# Reading a Tryptophan-Rich Helical Surface: A Minibinder Case

A tryptophan dominated this site. It sat at the start of a helix, its broad, flat side chain open to a partner, and a large share of the binder's contacts converged on it. The target was a STAS/SEC14 domain-containing protein from *Hymenobacter*, and the binder was a 78-residue minibinder. Every structure described here was modelled, and every verdict on binding came from computed interface scores, not from experiment.

Target sequence: MRLHLIRKTDCVSIYYDSLNEWLFLDWEGELTLLDVQTACLEVARCFLPRPYARVLNSNEQVTGVSWSVAAWLARDFLPHLTVAGITHIAWVYSSSVRARHVVQTVLNWLPGPALTSFDDLDAAVTWLQHIRPEGPAQASLRLPATQAKLDKVFQDMCQKVKAQVPTH

Starting binder sequence: MENLKKLPKSDRIYVLILLDLAKDYADFFREIGYIFIPDGEVRDSFQEAKDDIDDFIGDDDVKQEVFDYLDDLLDEVI

The two are predicted to dock like this:
């Protein structure tokens, strides 16, 4: 992998892998709702200027996942992945048995892109490497209607998350 | 659960996911999870789900139905 850090939040480091040409999301720590919502908005922002067909999503360094995070992801975030242009996600489980089980339940609710889960990062990388998205240069071009839909989904999600943040 | 039908679809889906998480977690704990997970962590997870539901559901009949289900699940495992 040849990783270039795009952005880092409290719970995720977002990399572009220039060798494999995919996004790598490296989550860590105890995942709480506001932190995950904020991080997911930063992930979604990476998709506004261009699509990425393949995503490597690692929970290896995750120590816990609240049920509210899982429910929010399943209802509010993950159903929008196809409009961003994602076709395949490799999801690497946490070593935490509890966090693993929460993710397994979330995955049962998803009718989204091709998603395969793995116990180790190397297996996930190997699986993604065997998947070739059609026309990478052409995949960086979105139809205007698709771009408008993505922009609206992103703005709607920003407004929902902002409304949940307590004011001081 | 008949009272869940009173909720808007989006709220109902959220509750159903939480109940599915609780059911799967209780089944996992009963079968093998008790070796890895202390009882207090299970209680905390169920209490967090109740608090989450209480924050956005105002209908007392819906709340009571959901809380009774969660309490019954918890009682079966600890």
């Amino acid at each position: 992998m040849r990783l270039h850090l795009i952005r880092k939040t409290d719970c995720v480091s977002i990399y572009y892998d220039s060798l494999n040409e995919w996004l790598f999301l490296d989550w860590e720590g105890e995942l709480t709702l506001l932190d995950v919502q904020t991080a997911c908005l930063e992930v979604a922002r990476c998709f506004l200027p261009r699509p990425y067909a393949r995503v490597l999503n690692s929970n290896e360094q995750v120590t816990g996942v609240s049920w509210s995070v899982a429910a929010w992801l399943a209802r509010d975030f993950l159903p929008h992945l196809t409009v961003a242009g994602i076709t395949h996600i490799a999801w690497v489980y946490s070593s935490s048995v509890r966090a693993r089980h929460v993710v397994q339940t979330v995955l049962n609710w998803l009718p989204g892109p091709a998603l395969t889960s793995f116990d180790d990062l190397d297996a996930a990388v190997t699986w993604l490497q065997h998947i070739r998205p059609e026309g990478p240069a052409q995949a960086s071009l979105r139809l205007p209607a698709t771009q408008a839909k993505l922009d609206k989904v992103f703005q709607d999600m920003c407004q929902k998350v902002k409304a949940q943040v307590p004011t001081h | 659960m008949e009272n869940l039908k009173k909720l808007p679809k989006s709220d109902r889906i959220y509750v159903l996911i939480l109940l599915d998480l609780a059911k799967d977690y209780a089944d996992f704990f009963r079968e093998i999870g008790y070796i890895f997970i202390p009882d207090g962590e299970v209680r905390d997870s169920f209490q967090e789900a109740k608090d989450d539901i209480d924050d956005f559901i105002g209908d007392d009949d819906v709340k009571q139905e959901v809380f009774d289900y969660l309490d019954d699940l918890l009682d079966e495992v600890i």

The tryptophan was the target's W67. In the starting model, the binder's helix 2 supplied most of the interface. Its L18, L21, A22 and Y25 reached W67, joined from helix 3 by S45, F46 and A49. Nearer the start of helix 2, the binder's S10, I13 and Y14 met the target's R75, while L16, I17 and D20 met a second tryptophan, W109. Further along the same helix, D24 hydrogen-bonded to the target's T105 and F28 lay against V97 and H101. The binder's E41, on helix 3, formed a salt bridge with the target's R98.

Single changes were then tried one after another, each on the running best.

## L16Y

This change replaced a helix 2 leucine with tyrosine. The interface with the target after L16Y was plausibly less stable, by prediction, and the running best stayed as it was. L16 had rested against the target's W109, and Y16 did too, so the contact list does not explain the result. A possible reason is size: the bulkier ring may have fitted less comfortably in the space leucine had filled.

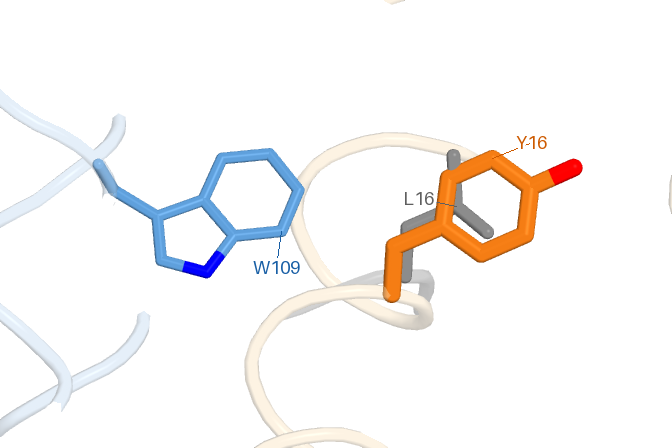
L16Y close-up: the old side chain is gray, the new one orange, and the target's W109 blue. Only one of the repeated predictions is pictured each time, with dashes for its possible hydrogen bonds; the text goes by what most predictions agree on, which may be fewer bonds.

## I17V

Next, the neighboring isoleucine on helix 2 was shortened to valine. Against the running best, the I17V variant tied on predicted affinity, and it was not carried forward. I17 had touched the target's A71, A74, R75 and W109; V17 kept A71 and W109, gained A70, and lost A74 and R75. Both side chains are greasy and branched, which probably explains why one could stand in for the other against this largely nonpolar patch.

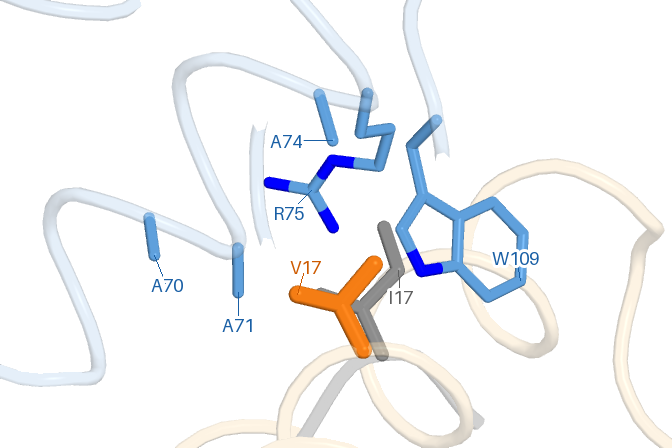
I17V close-up, with the target's A70, A71, A74, R75 and W109.

## D24N

Here a helix 2 aspartate became asparagine, nearly the same shape without the negative charge. There was reason to expect that D24N made binding to the target stronger, and the predicted gain made this candidate the new running best. The contacts do not account for it simply. D24 had hydrogen-bonded to the target's T105, whereas N24 made only marginal contact with H101, T105 and N108. Elsewhere, the side chain of the binder's S10 picked up a hydrogen bond to the target's R75. One inference is that a neutral polar group suited this spot better than a charged one.

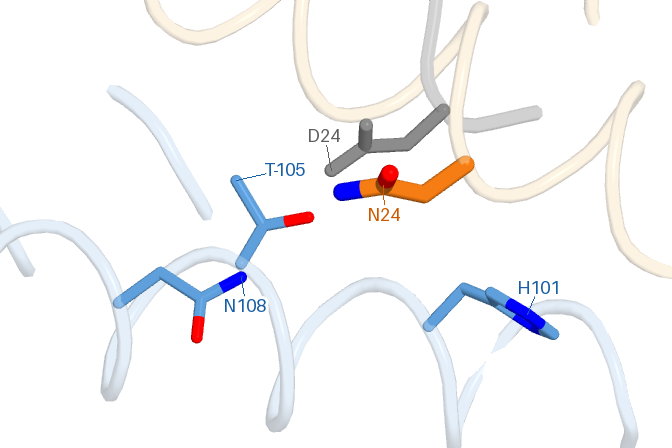
D24N close-up, with the target's H101, T105 and N108.

## N24K

The same position was then changed from asparagine to lysine. N24K was predicted to leave the binder a poorer binder than the running best, which kept N24. K24 lay against the target's T105 but no longer approached H101 or N108. Away from the change, the binder's L16 lost W109 and S10 lost its hydrogen bond to R75, while E41 regained a salt bridge with R98. A positive charge, like the earlier negative one, seems to have suited this place less well than a neutral amide.

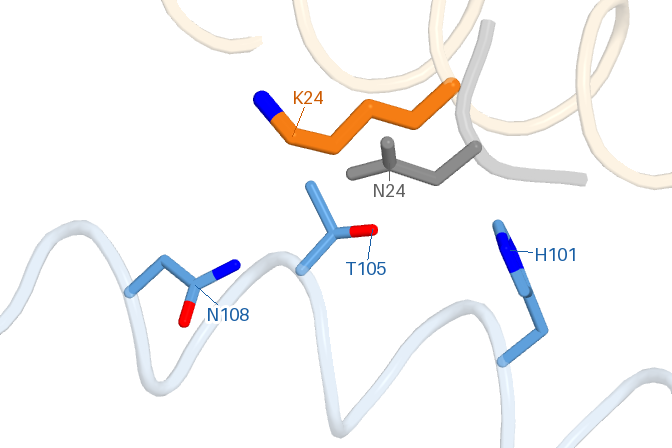
N24K close-up, with the target's H101, T105 and N108.

## I17V, once more

The isoleucine-to-valine change was repeated, now with N24 in the background. Had I17V gone ahead, the running best would, by prediction, only have been matched as a binder of the target; it was left unchanged. V17 kept I17's contacts with the target's A70, A71 and W109 and added A74. N24 also gained a hydrogen bond to T105, with no clear predicted benefit. The second tie agreed with the first: a slightly smaller greasy side chain appeared sufficient here.

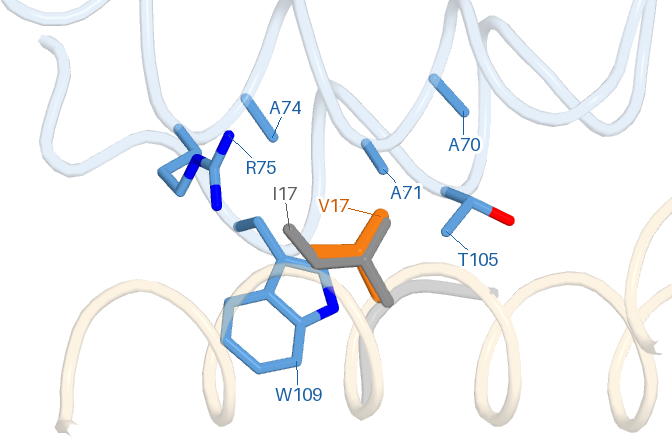
I17V close-up in the later background, with the target's A70, A71, A74, R75, T105 and W109.

## L16K

Position 16 was tried again, this time with lysine. The interface with the target after L16K was plausibly less stable, by prediction, and leucine was retained. K16 still lay against the target's W109. Around it, though, the binder's S10 lost its hydrogen bond to R75 and Y25 lost its contact with V97. Lysine is longer than leucine and carries a charge, which was probably a poorer match for the tryptophan's mostly nonpolar surface.

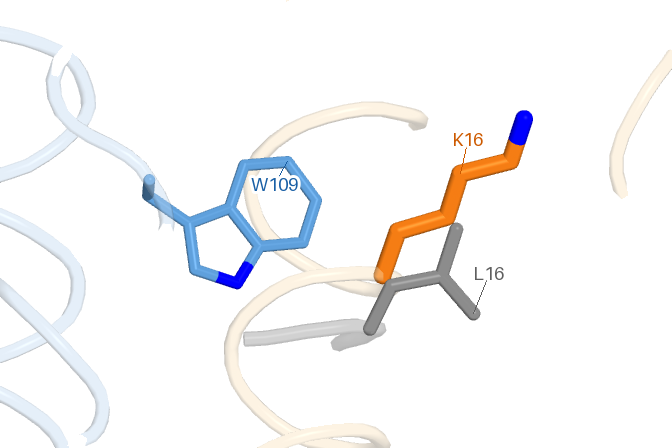
L16K close-up, with the target's W109.

## L21Y

This candidate put tyrosine in place of a leucine in the middle of helix 2. Against the running best, the L21Y variant lost heavily on predicted affinity and was dropped. On paper it gained contacts: Y21 kept L21's neighbors on the target, W67, H101, V102 and T105, added R98, and made a hydrogen bond to that residue's backbone. The binder's I17, however, lost A70. The larger ring may have been too bulky for a place leucine already filled, a cost that a list of contacts would not show.

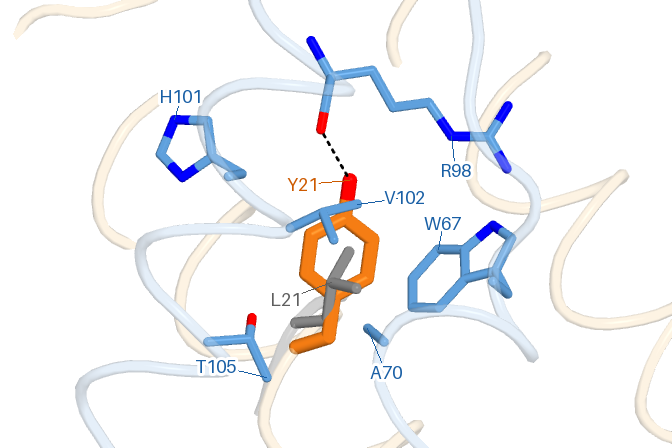
L21Y close-up, with the target's W67, A70, R98, H101, V102 and T105.

## D55E

On helix 3, an aspartate was lengthened to glutamate. There was reason to expect that D55E made binding to the target neither stronger nor weaker, and the running best stood. Neither D55 nor E55 held a steady contact with the target, and the negative charge was the same in both. A small change of length away from the interface would be expected to matter little.

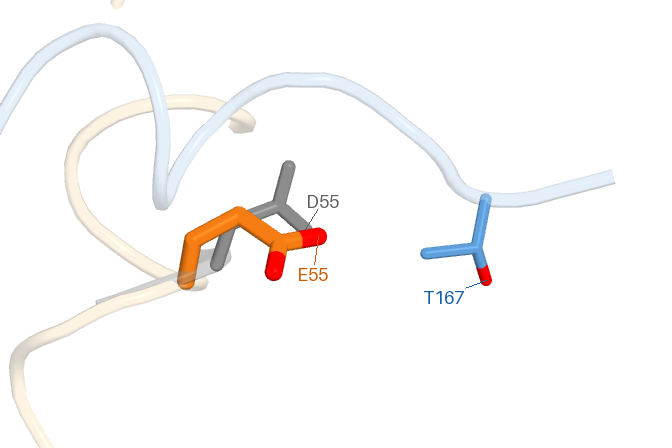
D55E close-up, with the target's T167.

## F28A

A helix 2 phenylalanine was cut back to alanine. F28A was predicted to leave the binder a much poorer binder than the running best, so phenylalanine stayed. F28 had covered the target's V97 and H101; A28 touched only H101. The binder's Y25 also lost its contacts with both residues. The likeliest reason is the loss of a large aromatic surface, which the small methyl group of alanine could not replace.

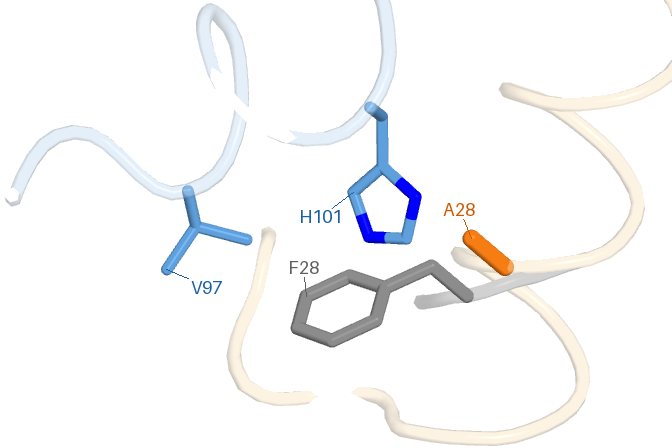
F28A close-up, with the target's V97 and H101.

## A49E

This change placed glutamate where a helix 3 alanine faced the target's W67. Had A49E gone ahead, the running best would have remained much the better binder of the target, by prediction. E49 still touched W67, but contacts elsewhere shifted: the binder's L16 lost W109, I17 lost A70 and Y25 lost V97, while Y14 gained S68 and W72. A longer, charged side chain was probably a poor replacement for a small nonpolar one against the tryptophan.

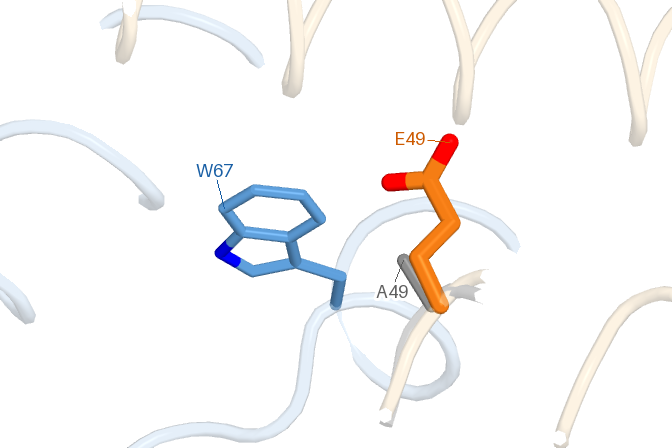
A49E close-up, with the target's W67.

## D20Q

An aspartate on helix 2 became glutamine, which is longer and neutral. The interface with the target after D20Q was plausibly far less stable, by prediction, and aspartate was kept. D20 had hydrogen-bonded to the target's W109, and Q20 held no steady contact with the target at all. The binder's L16 also lost W109, and L21 lost V102. The missing hydrogen bond is a plausible part of the reason, though the extra length may have counted too.

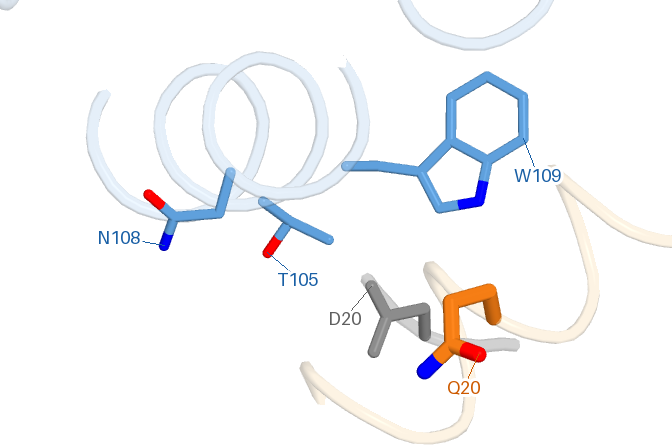
D20Q close-up, with the target's T105, N108 and W109.

## F28Y

Position 28 was revisited with tyrosine, which keeps the aromatic ring and adds a hydroxyl group. Against the running best, the F28Y variant won on predicted affinity and became the new running best. Y28 lay against the same two target residues, V97 and H101, and no new hydrogen bond appeared, so the contacts do not explain the gain. The added polarity may have suited the surroundings of H101, but that is only an inference.

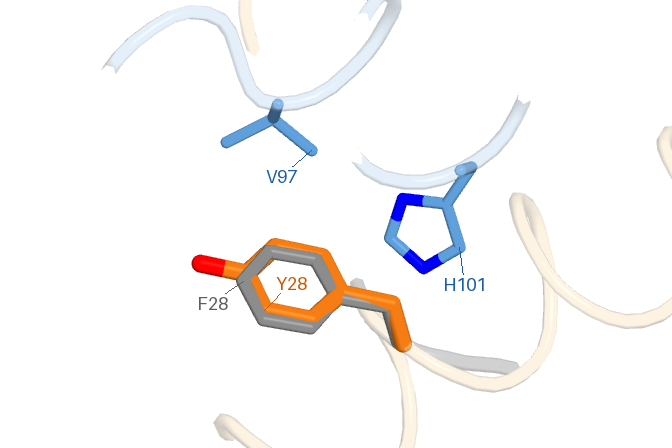
F28Y close-up, with the target's V97 and H101.

## D20E

Glutamate was next tried at position 20, preserving the negative charge on a longer side chain. There was reason to expect that D20E made binding to the target much weaker, and D20 was retained. E20 kept the hydrogen bond to the target's W109, added one to N108 and touched T105, yet the prediction fell sharply. Since glutamine had also fared badly, the greater length shared by both replacements is a reasonable suspect.

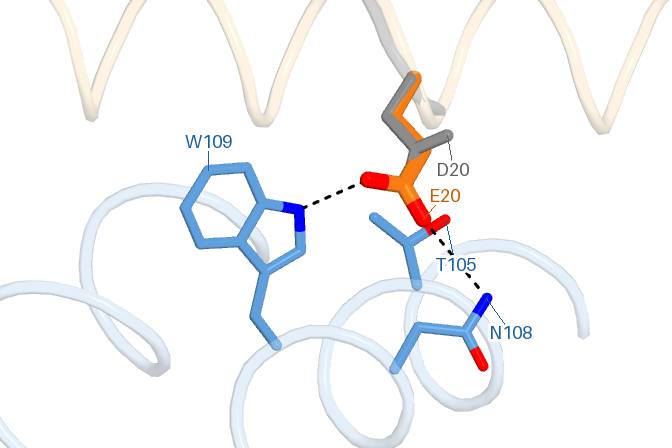
D20E close-up, with the target's T105, N108 and W109.

## S10G

Near the start of helix 2, serine was reduced to glycine. S10G was predicted to leave the binder essentially unchanged as a binder, and the running best kept its serine. S10 had made two kinds of hydrogen bond to the target's R75, one from its backbone and one from its side chain. G10 kept the backbone bond and lost the other, which suggests that the side-chain bond contributed little.

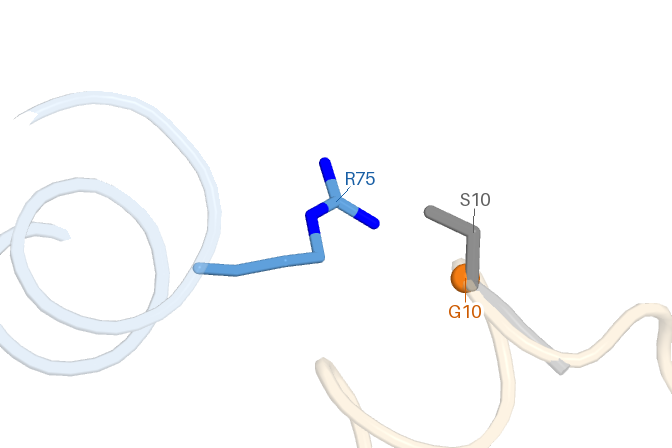
S10G close-up, with the target's R75.

## I17E

Position 17 then received glutamate, a charged group in place of a greasy one. Had I17E gone ahead, the running best would have remained by far the better binder of the target, by prediction. I17 had been set against the target's A70, A71 and W109. For E17 the model settled on no reliable placement, so its contacts cannot be read. Putting a negative charge into this largely nonpolar patch is the probable fault.

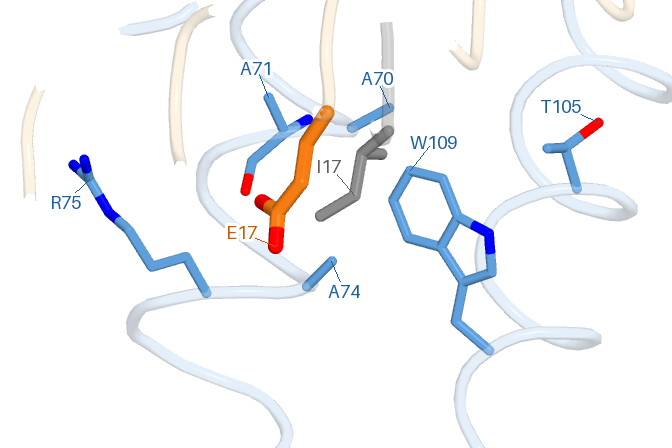
I17E close-up, with the target's A70, A71, A74, R75, T105 and W109.

## S45V

On helix 3, serine was changed to valine, similar in size but without the hydroxyl. The interface with the target after S45V was plausibly far less stable, by prediction, and serine stayed. S45 had touched the target's W67 and hydrogen-bonded to R98. V45 lay against both residues but could not make that bond, and the binder's Y25 lost its own contact with R98. Losing a polar partner for the arginine probably hurt.

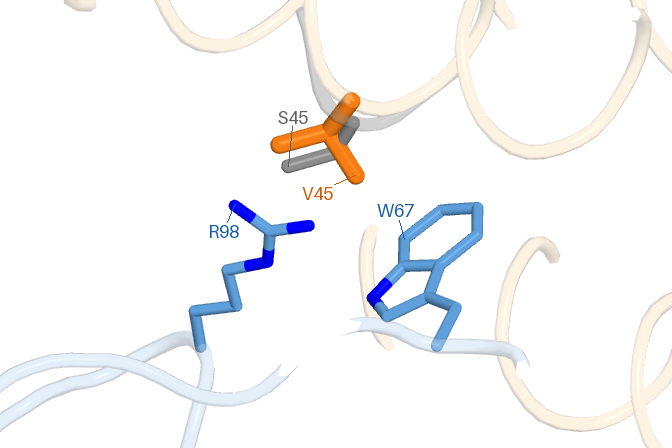
S45V close-up, with the target's W67 and R98.

## Y25M

A central helix 2 tyrosine was replaced by methionine. Against the running best, the Y25M variant lost heavily on predicted affinity, and Y25 was kept. Y25 had spanned the target's W67, V97, R98 and H101; M25 held all but V97. With so much contact preserved, the loss may reflect the missing aromatic ring, which methionine's flexible chain does not replace.

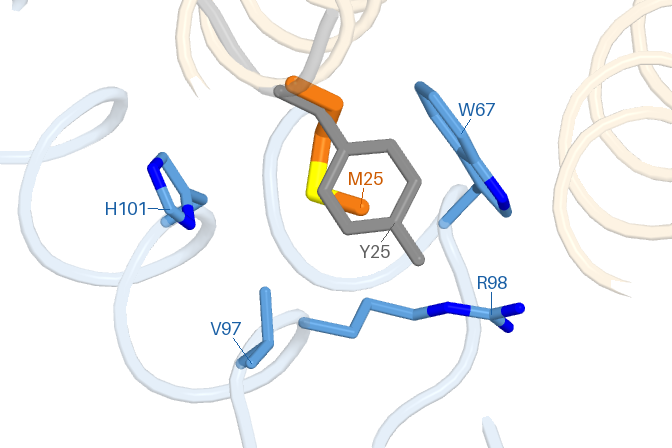
Y25M close-up, with the target's W67, V97, R98 and H101.

## A49Y

Finally, the helix 3 alanine facing W67 was changed to tyrosine. There was reason to expect that A49Y made binding to the target much weaker, and alanine stayed. Y49 still touched W67, but the binder's A22 lost that tryptophan, Y25 lost R98, and S45 lost its side-chain hydrogen bond to R98. Like glutamate before it, tyrosine was probably too large for this position.

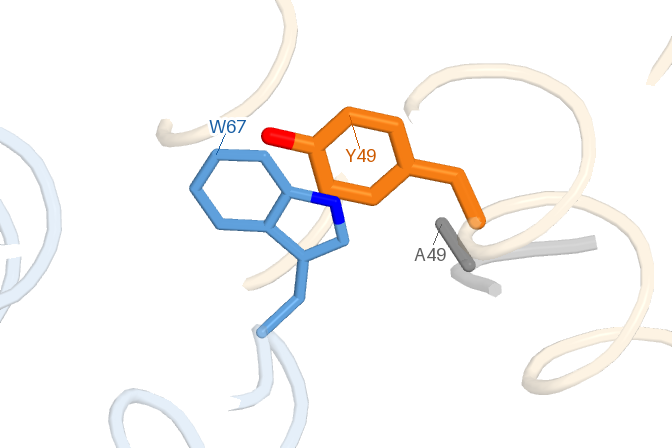
A49Y close-up, with the target's W67.

## The Final Design

The overall best was the starting binder carrying two changes, D24N and F28Y. It was predicted to be a far better binder than the start, and its modelled interface was confident.

Final binder sequence: MENLKKLPKSDRIYVLILLDLAKNYADYFREIGYIFIPDGEVRDSFQEAKDDIDDFIGDDDVKQEVFDYLDDLLDEVI

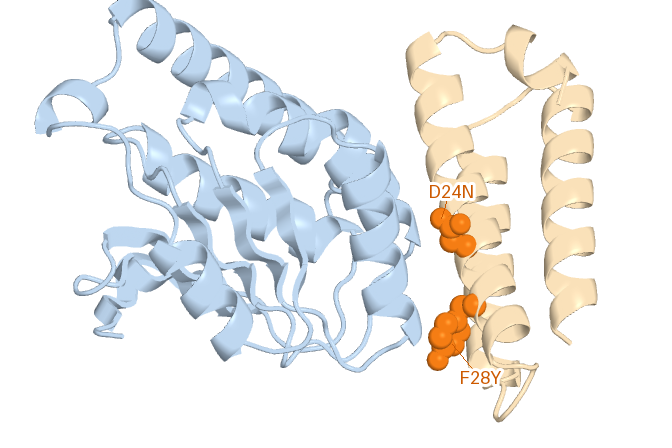
The whole final complex, with the target in pale blue, the binder in pale orange, and the side chains that differ from the start as orange spheres.

## What This Target Wants from a Binder

The predictions favor a binder whose helix 2 carries the interface and whose helix 3 closes over the target's W67. Against W109, they favor leucine at position 16 over tyrosine or lysine, and a greasy, branched side chain at 17, where isoleucine and valine were interchangeable but glutamate was very poor. Between these tryptophans, leucine at 21 was strongly preferred to tyrosine.

Aromatic side chains are favored at 25 and 28, facing V97 and H101. At 28, tyrosine did better than phenylalanine, and alanine did far worse. At 25, only methionine was tried in place of tyrosine, and it was much poorer.

The polar positions were exacting. Position 20 favored aspartate over both longer relatives, even when a hydrogen bond to W109 survived. Position 24 favored neutral asparagine over aspartate and lysine, for reasons the contacts leave unclear. At 45, serine, which can hydrogen-bond to R98, was much preferred to valine. At 10, the side chain appeared dispensable as long as the backbone still bonded to R75.

What to avoid is mostly bulk or charge in places already well filled. Alanine at 49 was far better than glutamate or tyrosine, although both still touched W67. More contacts did not reliably mean a better prediction: L21Y and D20E each gained some and fell far behind. Several residues that met the target, among them I13, Y14, L18, A22 and F46, were never varied, so their importance remains an assumption drawn from the model.